Client: The target is ThiS, a thiamine biosynthesis protein from Bacteroidota, and the binder is a nanobody.

Target: MMMIVFLNNQLINILEGSTIPVLLKTAGIEDIQGTAVAVNNIVISREVRESHVLNDQDKVLVIRAAKGG

Starting nanobody: QVQLVESGGGLVQAGGSLRLSCAASGSISIDNAIGWYRQAPGKQRELVAAIIGPDRLYYADSVKGRFTISRDNAKNTVYLQMNSLKPGDTAVYYCNLNRLRYGRNINYWGQGTQVTVSS

Predicted starting complex, target first:
Amino acid sequence: MMMIVFLNNQLINILEGSTIPVLLKTAGIEDIQGTAVAVNNIVISREVRESHVLNDQDKVLVIRAAKGG
Amino acid sequence: QVQLVESGGGLVQAGGSLRLSCAASGSISIDNAIGWYRQAPGKQRELVAAIIGPDRLYYADSVKGRFTISRDNAKNTVYLQMNSLKPGDTAVYYCNLNRLRYGRNINYWGQGTQVTVSS
């Protein structure tokens, strides 16, 4: 079964029960060093991220941390 | 690789209608998501409407009841019927195909078509 999530405001069709790591891999985001992830405006820690199961229509925001601008 | 070509944009008076078309160069499988995004000057691109898989539809709240997305599988074409247009619908409309292949999400974008709604 498939579901949708929104990754950085883009619709992604993905397998139901997918976790954050699965979503990131599916979207081609492989360099996760220095990134922050939020689901529905709640920041998900790196430790919780590894097992966080996504739900249909979850809004996922991935922010690459930048050093000084 | 898939090419998407939008057509049907133009200038229309408020309250009018337009039908956008998105022709795909390859087969659209039922495991894909295809739809329309729009971007107005100074704003982020936003999802307008999509067909997900065989029959799931999505509409943004701002267009529900006014816009209808449909698909003609024989023509590999997706349509956006836009009725009761408002000046706030003015934007470049982009067709997008989101394809899951070999465990990876691949996105294809059209060139965009301008829709301008005059008051």
């Amino acid at each position: 079964m498939m579901m949708i999530v929104f990754l950085n405001n883009q619709l992604i069709n993905i397998l139901e029960g997918s976790t954050i790591p699965v979503l990131l891999k599916t979207a081609g985001i492989e360099d996760i060093q220095g990134t922050a992830v939020a689901v529905n405006n709640i920041v998900i820690s790196r430790e919780v991220r590894e097992s966080h199961v996504l739900n249909d229509q979850d809004k996922v925001l991935v922010i690459r941390a930048a050093k000084g601008g | 690789q898939v090419q998407l070509v939008e057509s049907g944009g133009g200038l229309v008076q408020a309250g009018g209608s337009l039908r956008l078309s998105c022709a795909a160069s390859g087969s659209i499988s039922i495991d894909n998501a295809i739809g329309w995004y729009r971007q107005a000057p100074g704003k982020q691109r936003e999802l307008v409407a999509a067909i997900i898989g065989p029959d799931r539809l999505y509409y943004a709240d701002s267009v529900k009841g006014r816009f209808t997305i449909s698909r003609d599988n024989a023509k590999n074409t997706v349509y956006l019927q836009m009725n009761s247009l408002k000046p706030g619908d003015t934007a470049v409309y982009y067709c997008n195909l989101n394809r899951l292949r070999y465990g990876r999400n691949i996105n294809y974008w059209g060139q965009g078509t301008q829709v301008t709604v005059s008051s």

Where is the site?

Consultant: It covers target strand residues I4, F6 and Q10 to N13, plus helix residue T26 and loop residue D56. Numbering is sequential along each chain. All structures and outcomes here are computed, not measured, and real binding may differ.

Client: Is R56L+Y58M+G103F in the nanobody favourable or unfavourable for binding?

Consultant: Strongly unfavourable, by prediction. In the starting CDR2, R56 lies against target I4 and forms a salt bridge with target D56, while Y58 meets target F6. G103 in CDR3 grazes target T26. The mutant has no reliable placement, so its contacts are unknown.

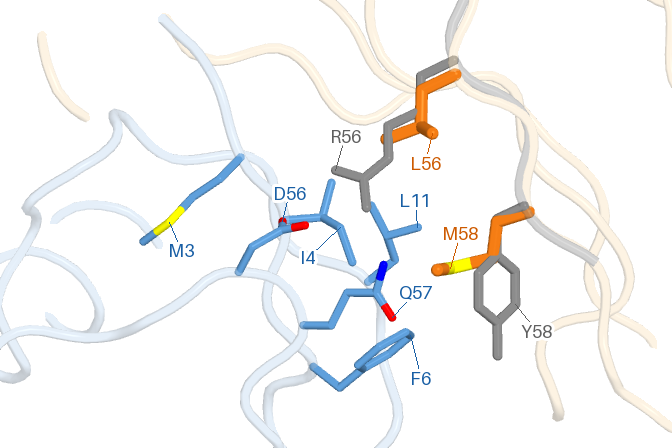
Y58M and R56L near target I4, F6 and D56, with old side chains gray, new ones orange and target residues blue. These views use one predicted model apiece and draw its polar contacts as dashes; the text goes by what most predictions agree on, which may be fewer bonds.

Client: Does I52L+N96Y outperform the running best?

Consultant: No, it is predicted to underperform badly. I52 in CDR2 rests on hydrophobic target I4 and L11, and N96 in CDR3 brushes target Q10. Altered branching or added bulk might spoil the fit, but no dependable arrangement emerges to show it.

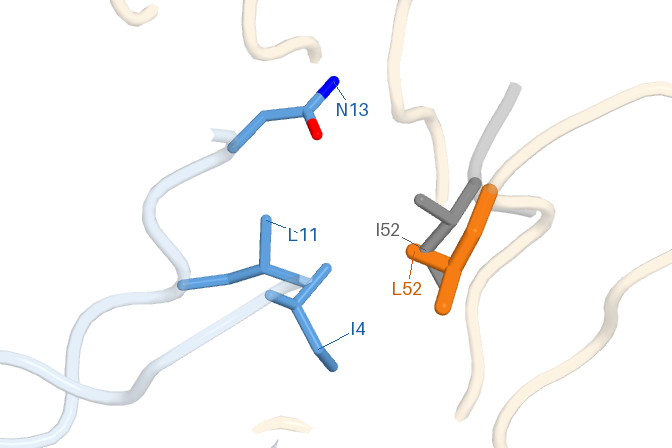
I52L beside target I4, L11 and N13.

Client: Is D31W+N107Y a stronger binder?

Consultant: Yes, predicted stronger, and it becomes the running best. Position 31 in CDR1 loses its backbone hydrogen bond to target N13, and 107 in CDR3 its bond to target Q10. Gains elsewhere may compensate: binder N32 meets target N13, while binder A33 and N98 engage target L11.

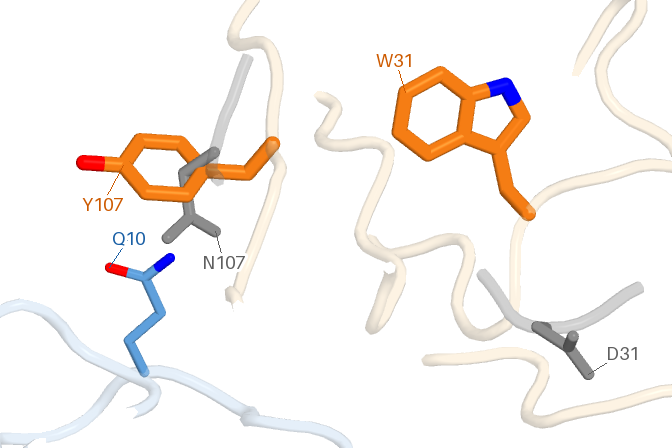
N107Y and D31W, with target Q10.

Client: Is N32G+G103A+N105S favourable?

Consultant: Unfavourable, as modelled. Serine at 105 keeps the backbone hydrogen bond with target T26 but loses packing against target I12 and T26. Glycine at 32 gives up packing against target M2 and N13, and 103 stays peripheral. The smaller side chains probably cover too little surface.

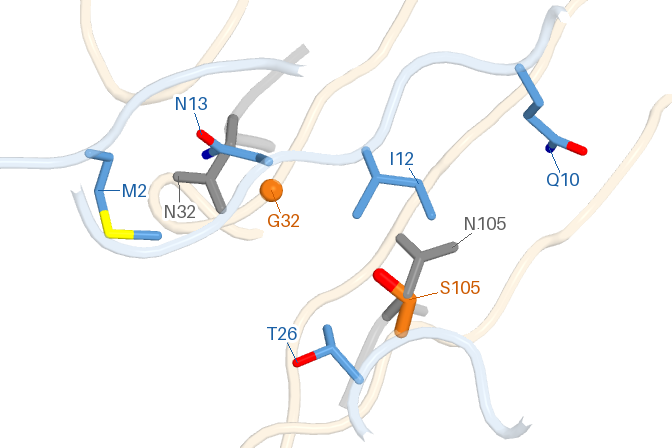
N105S and N32G near target M2, I12, N13 and T26.

Client: Does L100I+N105L outperform the running best?

Consultant: Yes, it is expected to, and both replacements carry forward. In CDR3, position 100 trades target M2 and N13 for T26 while keeping I14. L105 retains asparagine's contacts with target I12 and T26, plausibly suiting their nonpolar surfaces better. Neither replacement earns the credit alone.

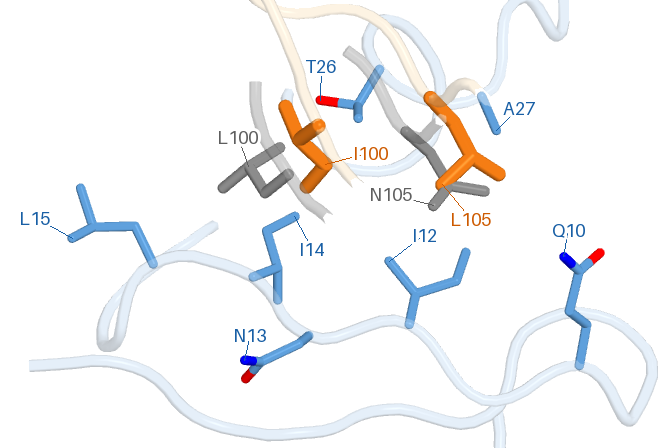
L100I and N105L among target I12, I14 and T26.

Client: Is Y58G+R104I a stronger binder?

Consultant: No, predicted equivalent, so the running best stands. Removing the ring at 58 loses contact with target F6, and 104 stays marginal near target T26. New contacts from binder N96, N98 and W109 to target Q10 may offset the loss.

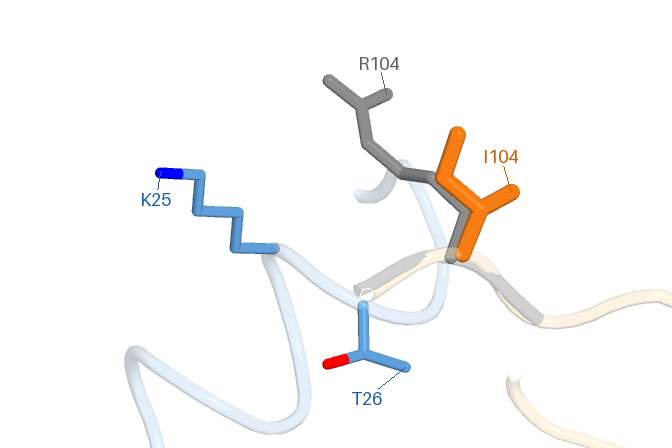
R104I near target K25 and T26.

Client: Is Y58T+G103N+L105Y favourable or unfavourable?

Consultant: Very unfavourable in the prediction, with no trustworthy placement. Tyrosine may be too large for leucine's place against target I12 and T26, although the replacements at 58, by target F6, and at 103 could contribute.

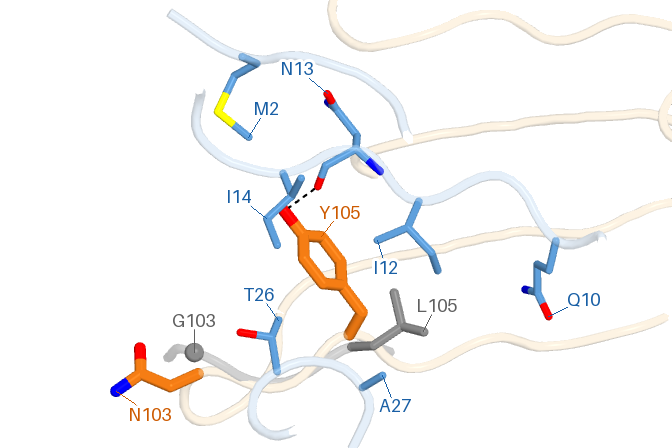
L105Y and G103N around target I12, I14 and T26.

Client: Does W31D+R99F+Y107N outperform the running best?

Consultant: Yes, it is predicted to, and it takes over. Restoring D31 and N107 recovers their hydrogen bonds to target N13 and Q10, and binder Y58 also reaches target L11. Position 99 has no steady contact before or after. Since the opposite replacements at 31 and 107 help earlier, the gain may depend on the surrounding sequence or an indirect effect of F99.

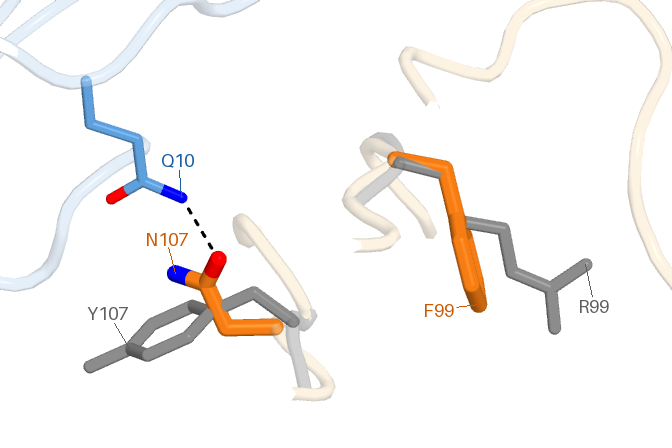
Y107N and R99F, with target Q10.

Client: Is I100L+L105I a stronger binder?

Consultant: No, computed to be weaker. Leucine at 100 loses the packing against target I14 and T26, whereas I105 keeps its position's contacts and adds target A27. That suggests shape at 100 matters, beyond hydrophobicity alone.

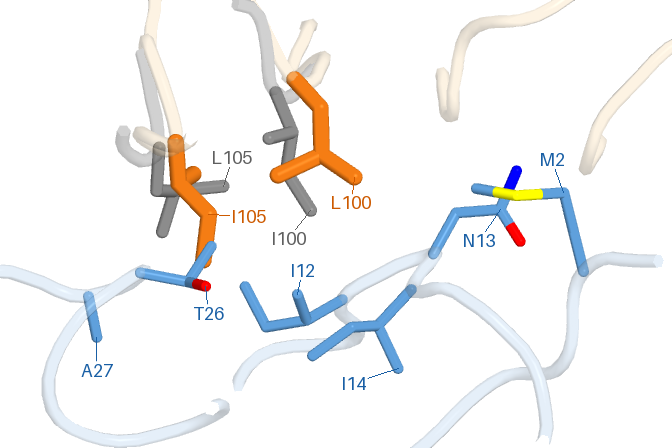
L105I and I100L beside target I12, I14, T26 and A27.

Client: Is I52S+R56S+R104K favourable?

Consultant: Heavily unfavourable, as predicted, and the mutant cannot be placed with confidence. Small polar serines would probably uncover target I4 and L11, and cannot form the salt bridge to target D56. R104K conserves charge at the rim.

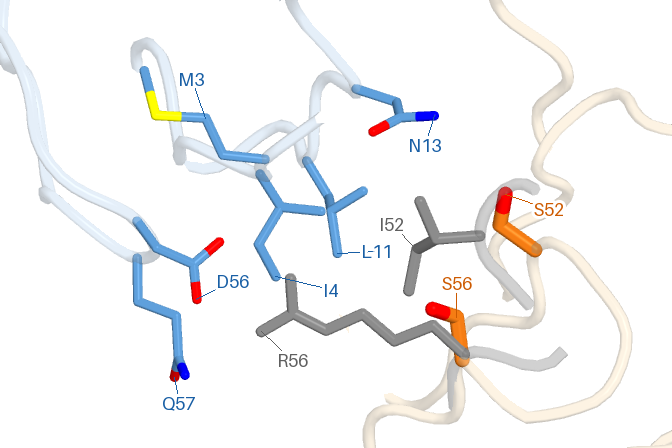
I52S and R56S, laid onto the earlier design's pose, near target I4, L11 and D56.

Client: Does I100K+G103I outperform the running best?

Consultant: No, it is expected to fall far short. Lysine at 100 loses isoleucine's hold on target I14 and T26, while 103 still only skims target K25 and T26. A charge is probably ill suited to that largely nonpolar contact at 100.

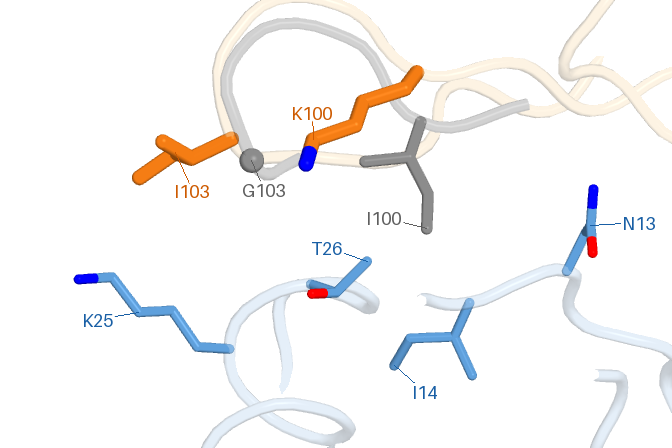
I100K and G103I near target I14, K25 and T26.

Client: Is I52L+R56Y+N96F a stronger binder?

Consultant: No, predicted far weaker, with no reliable complex. Tyrosine lacks arginine's charge for target D56, and phenylalanine cannot make the hydrogen bond N96 now offers target Q10. Leucine may also fit target I4 and L11 less well.

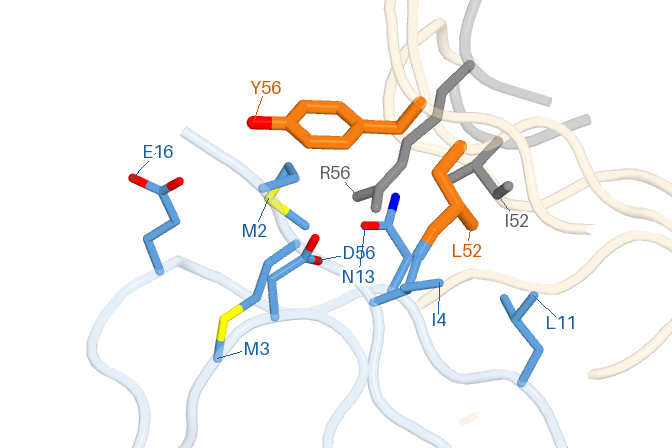
I52L and R56Y by target I4, L11 and D56.

Client: Is D31H+I52E favourable or unfavourable?

Consultant: Sharply unfavourable, as modelled, and its placement is uncertain. D31 bonds to target N13 through its backbone, which histidine could also do. The likelier trouble is a glutamate facing hydrophobic target I4 and L11.

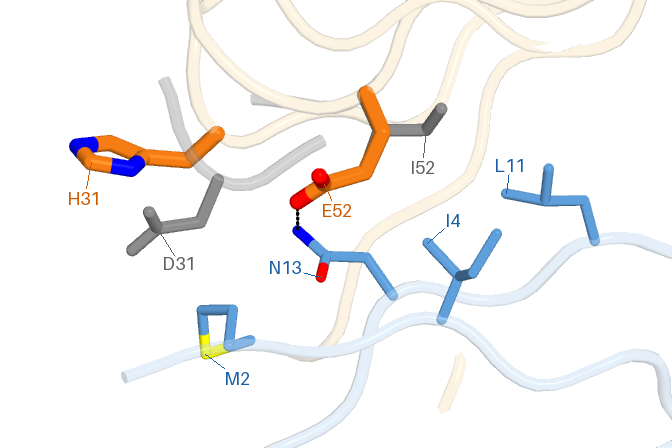
I52E and D31H near target I4, L11 and N13.

Client: Does N98S+L105D outperform the running best?

Consultant: No, it is predicted to underperform. The shorter S98 loses the hydrogen bond to the backbone of target L11. D105 keeps leucine's contacts, but holding a charge against target I12 may be costly.

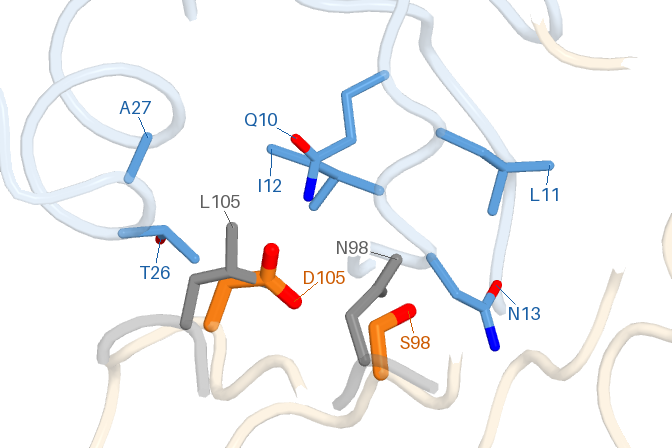
L105D and N98S beside target L11, I12 and T26.

Client: Is Y58T+N107S a stronger binder?

Consultant: No, computed as equivalent, so it is not kept. T58 loses target F6 and only grazes target L11, while S107 preserves the hydrogen bond to target Q10. Framework Q44 gains one to target N9, perhaps compensating.

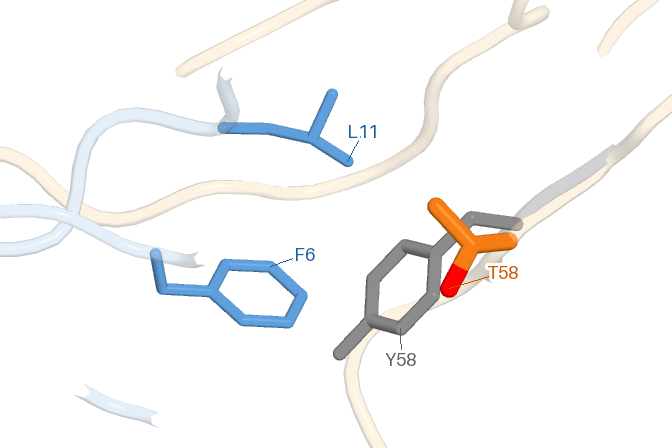
Y58T beside target F6 and L11.

Client: Is Y58D+L105T favourable?

Consultant: Strongly unfavourable, by prediction. D58 leaves target F6 and L11 for target I4 and Q57. T105 adds a hydrogen bond to target T26 but stops packing against it and target I12. The new polar contacts apparently cannot repay the lost hydrophobic ones.

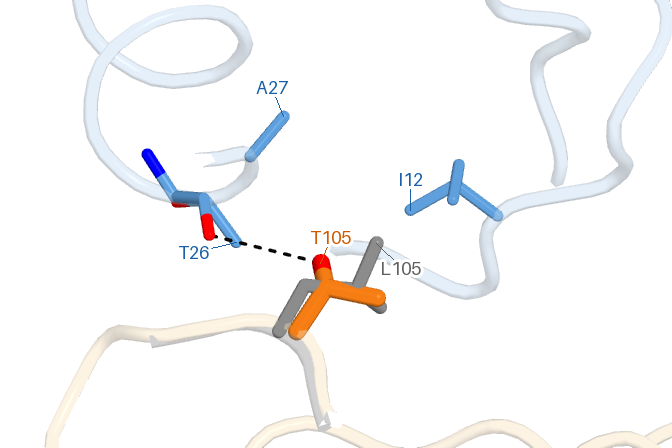
L105T near target I12, T26 and A27.

Client: Does G53L+G103N outperform the running best?

Consultant: No, they are predicted to perform alike. Position 53 loses its faint touch on target N13, and 103 still just brushes target T26. Both seem peripheral.

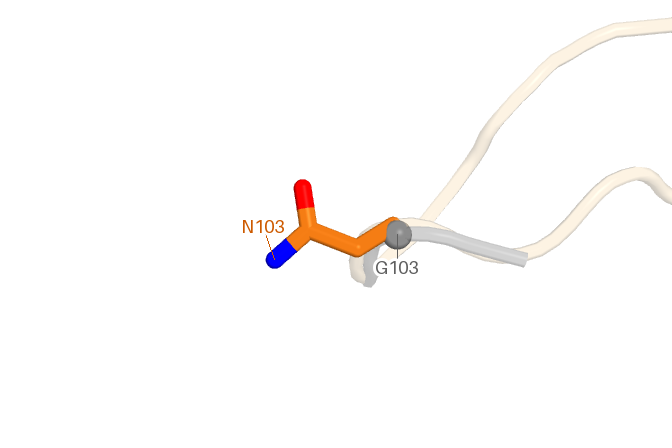
G103N, with no target residue close enough to draw.

Client: Which design is best overall?

Consultant: The one carrying R99F+L100I+N105L, predicted to bind far better than the start, with a confidently modelled interface.

Its sequence: QVQLVESGGGLVQAGGSLRLSCAASGSISIDNAIGWYRQAPGKQRELVAAIIGPDRLYYADSVKGRFTISRDNAKNTVYLQMNSLKPGDTAVYYCNLNFIRYGRLINYWGQGTQVTVSS

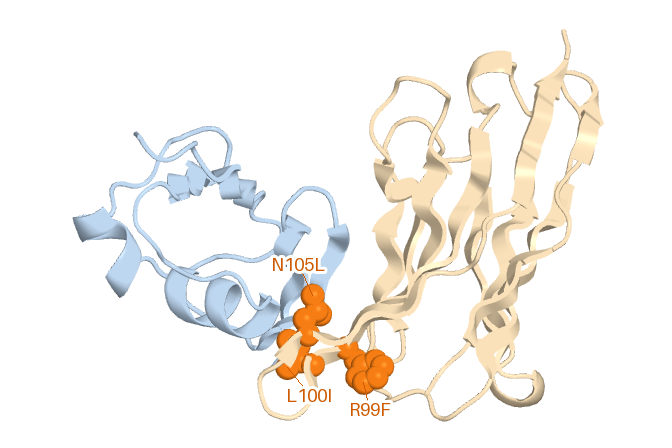
The final complex, with the target pale blue, the binder pale orange and side chains that differ from the start as orange spheres.

Client: What does this target want from a binder?

Consultant: The predictions favour aliphatic side chains of the right shape in CDR3: I100 against target I14 and T26, and L105 against target I12 and T26. They favour keeping I52 over target I4 and L11, and positive R56 beside target D56, though neither is ever replaced alone. Framework Y37 and L47, never varied, cover target F6, Q10 and L11.

Small hydrogen-bonding side chains suit 96 and 107, facing target Q10, and asparagine at 98 reaches the backbone of target L11. Positions 53, 103 and 104 look tolerant, and 58 can lose its ring. The combined replacements argue against charge at 52, 58, 100 or 105, aromatic bulk at 96 or 105, and small polar residues at 52 or 105.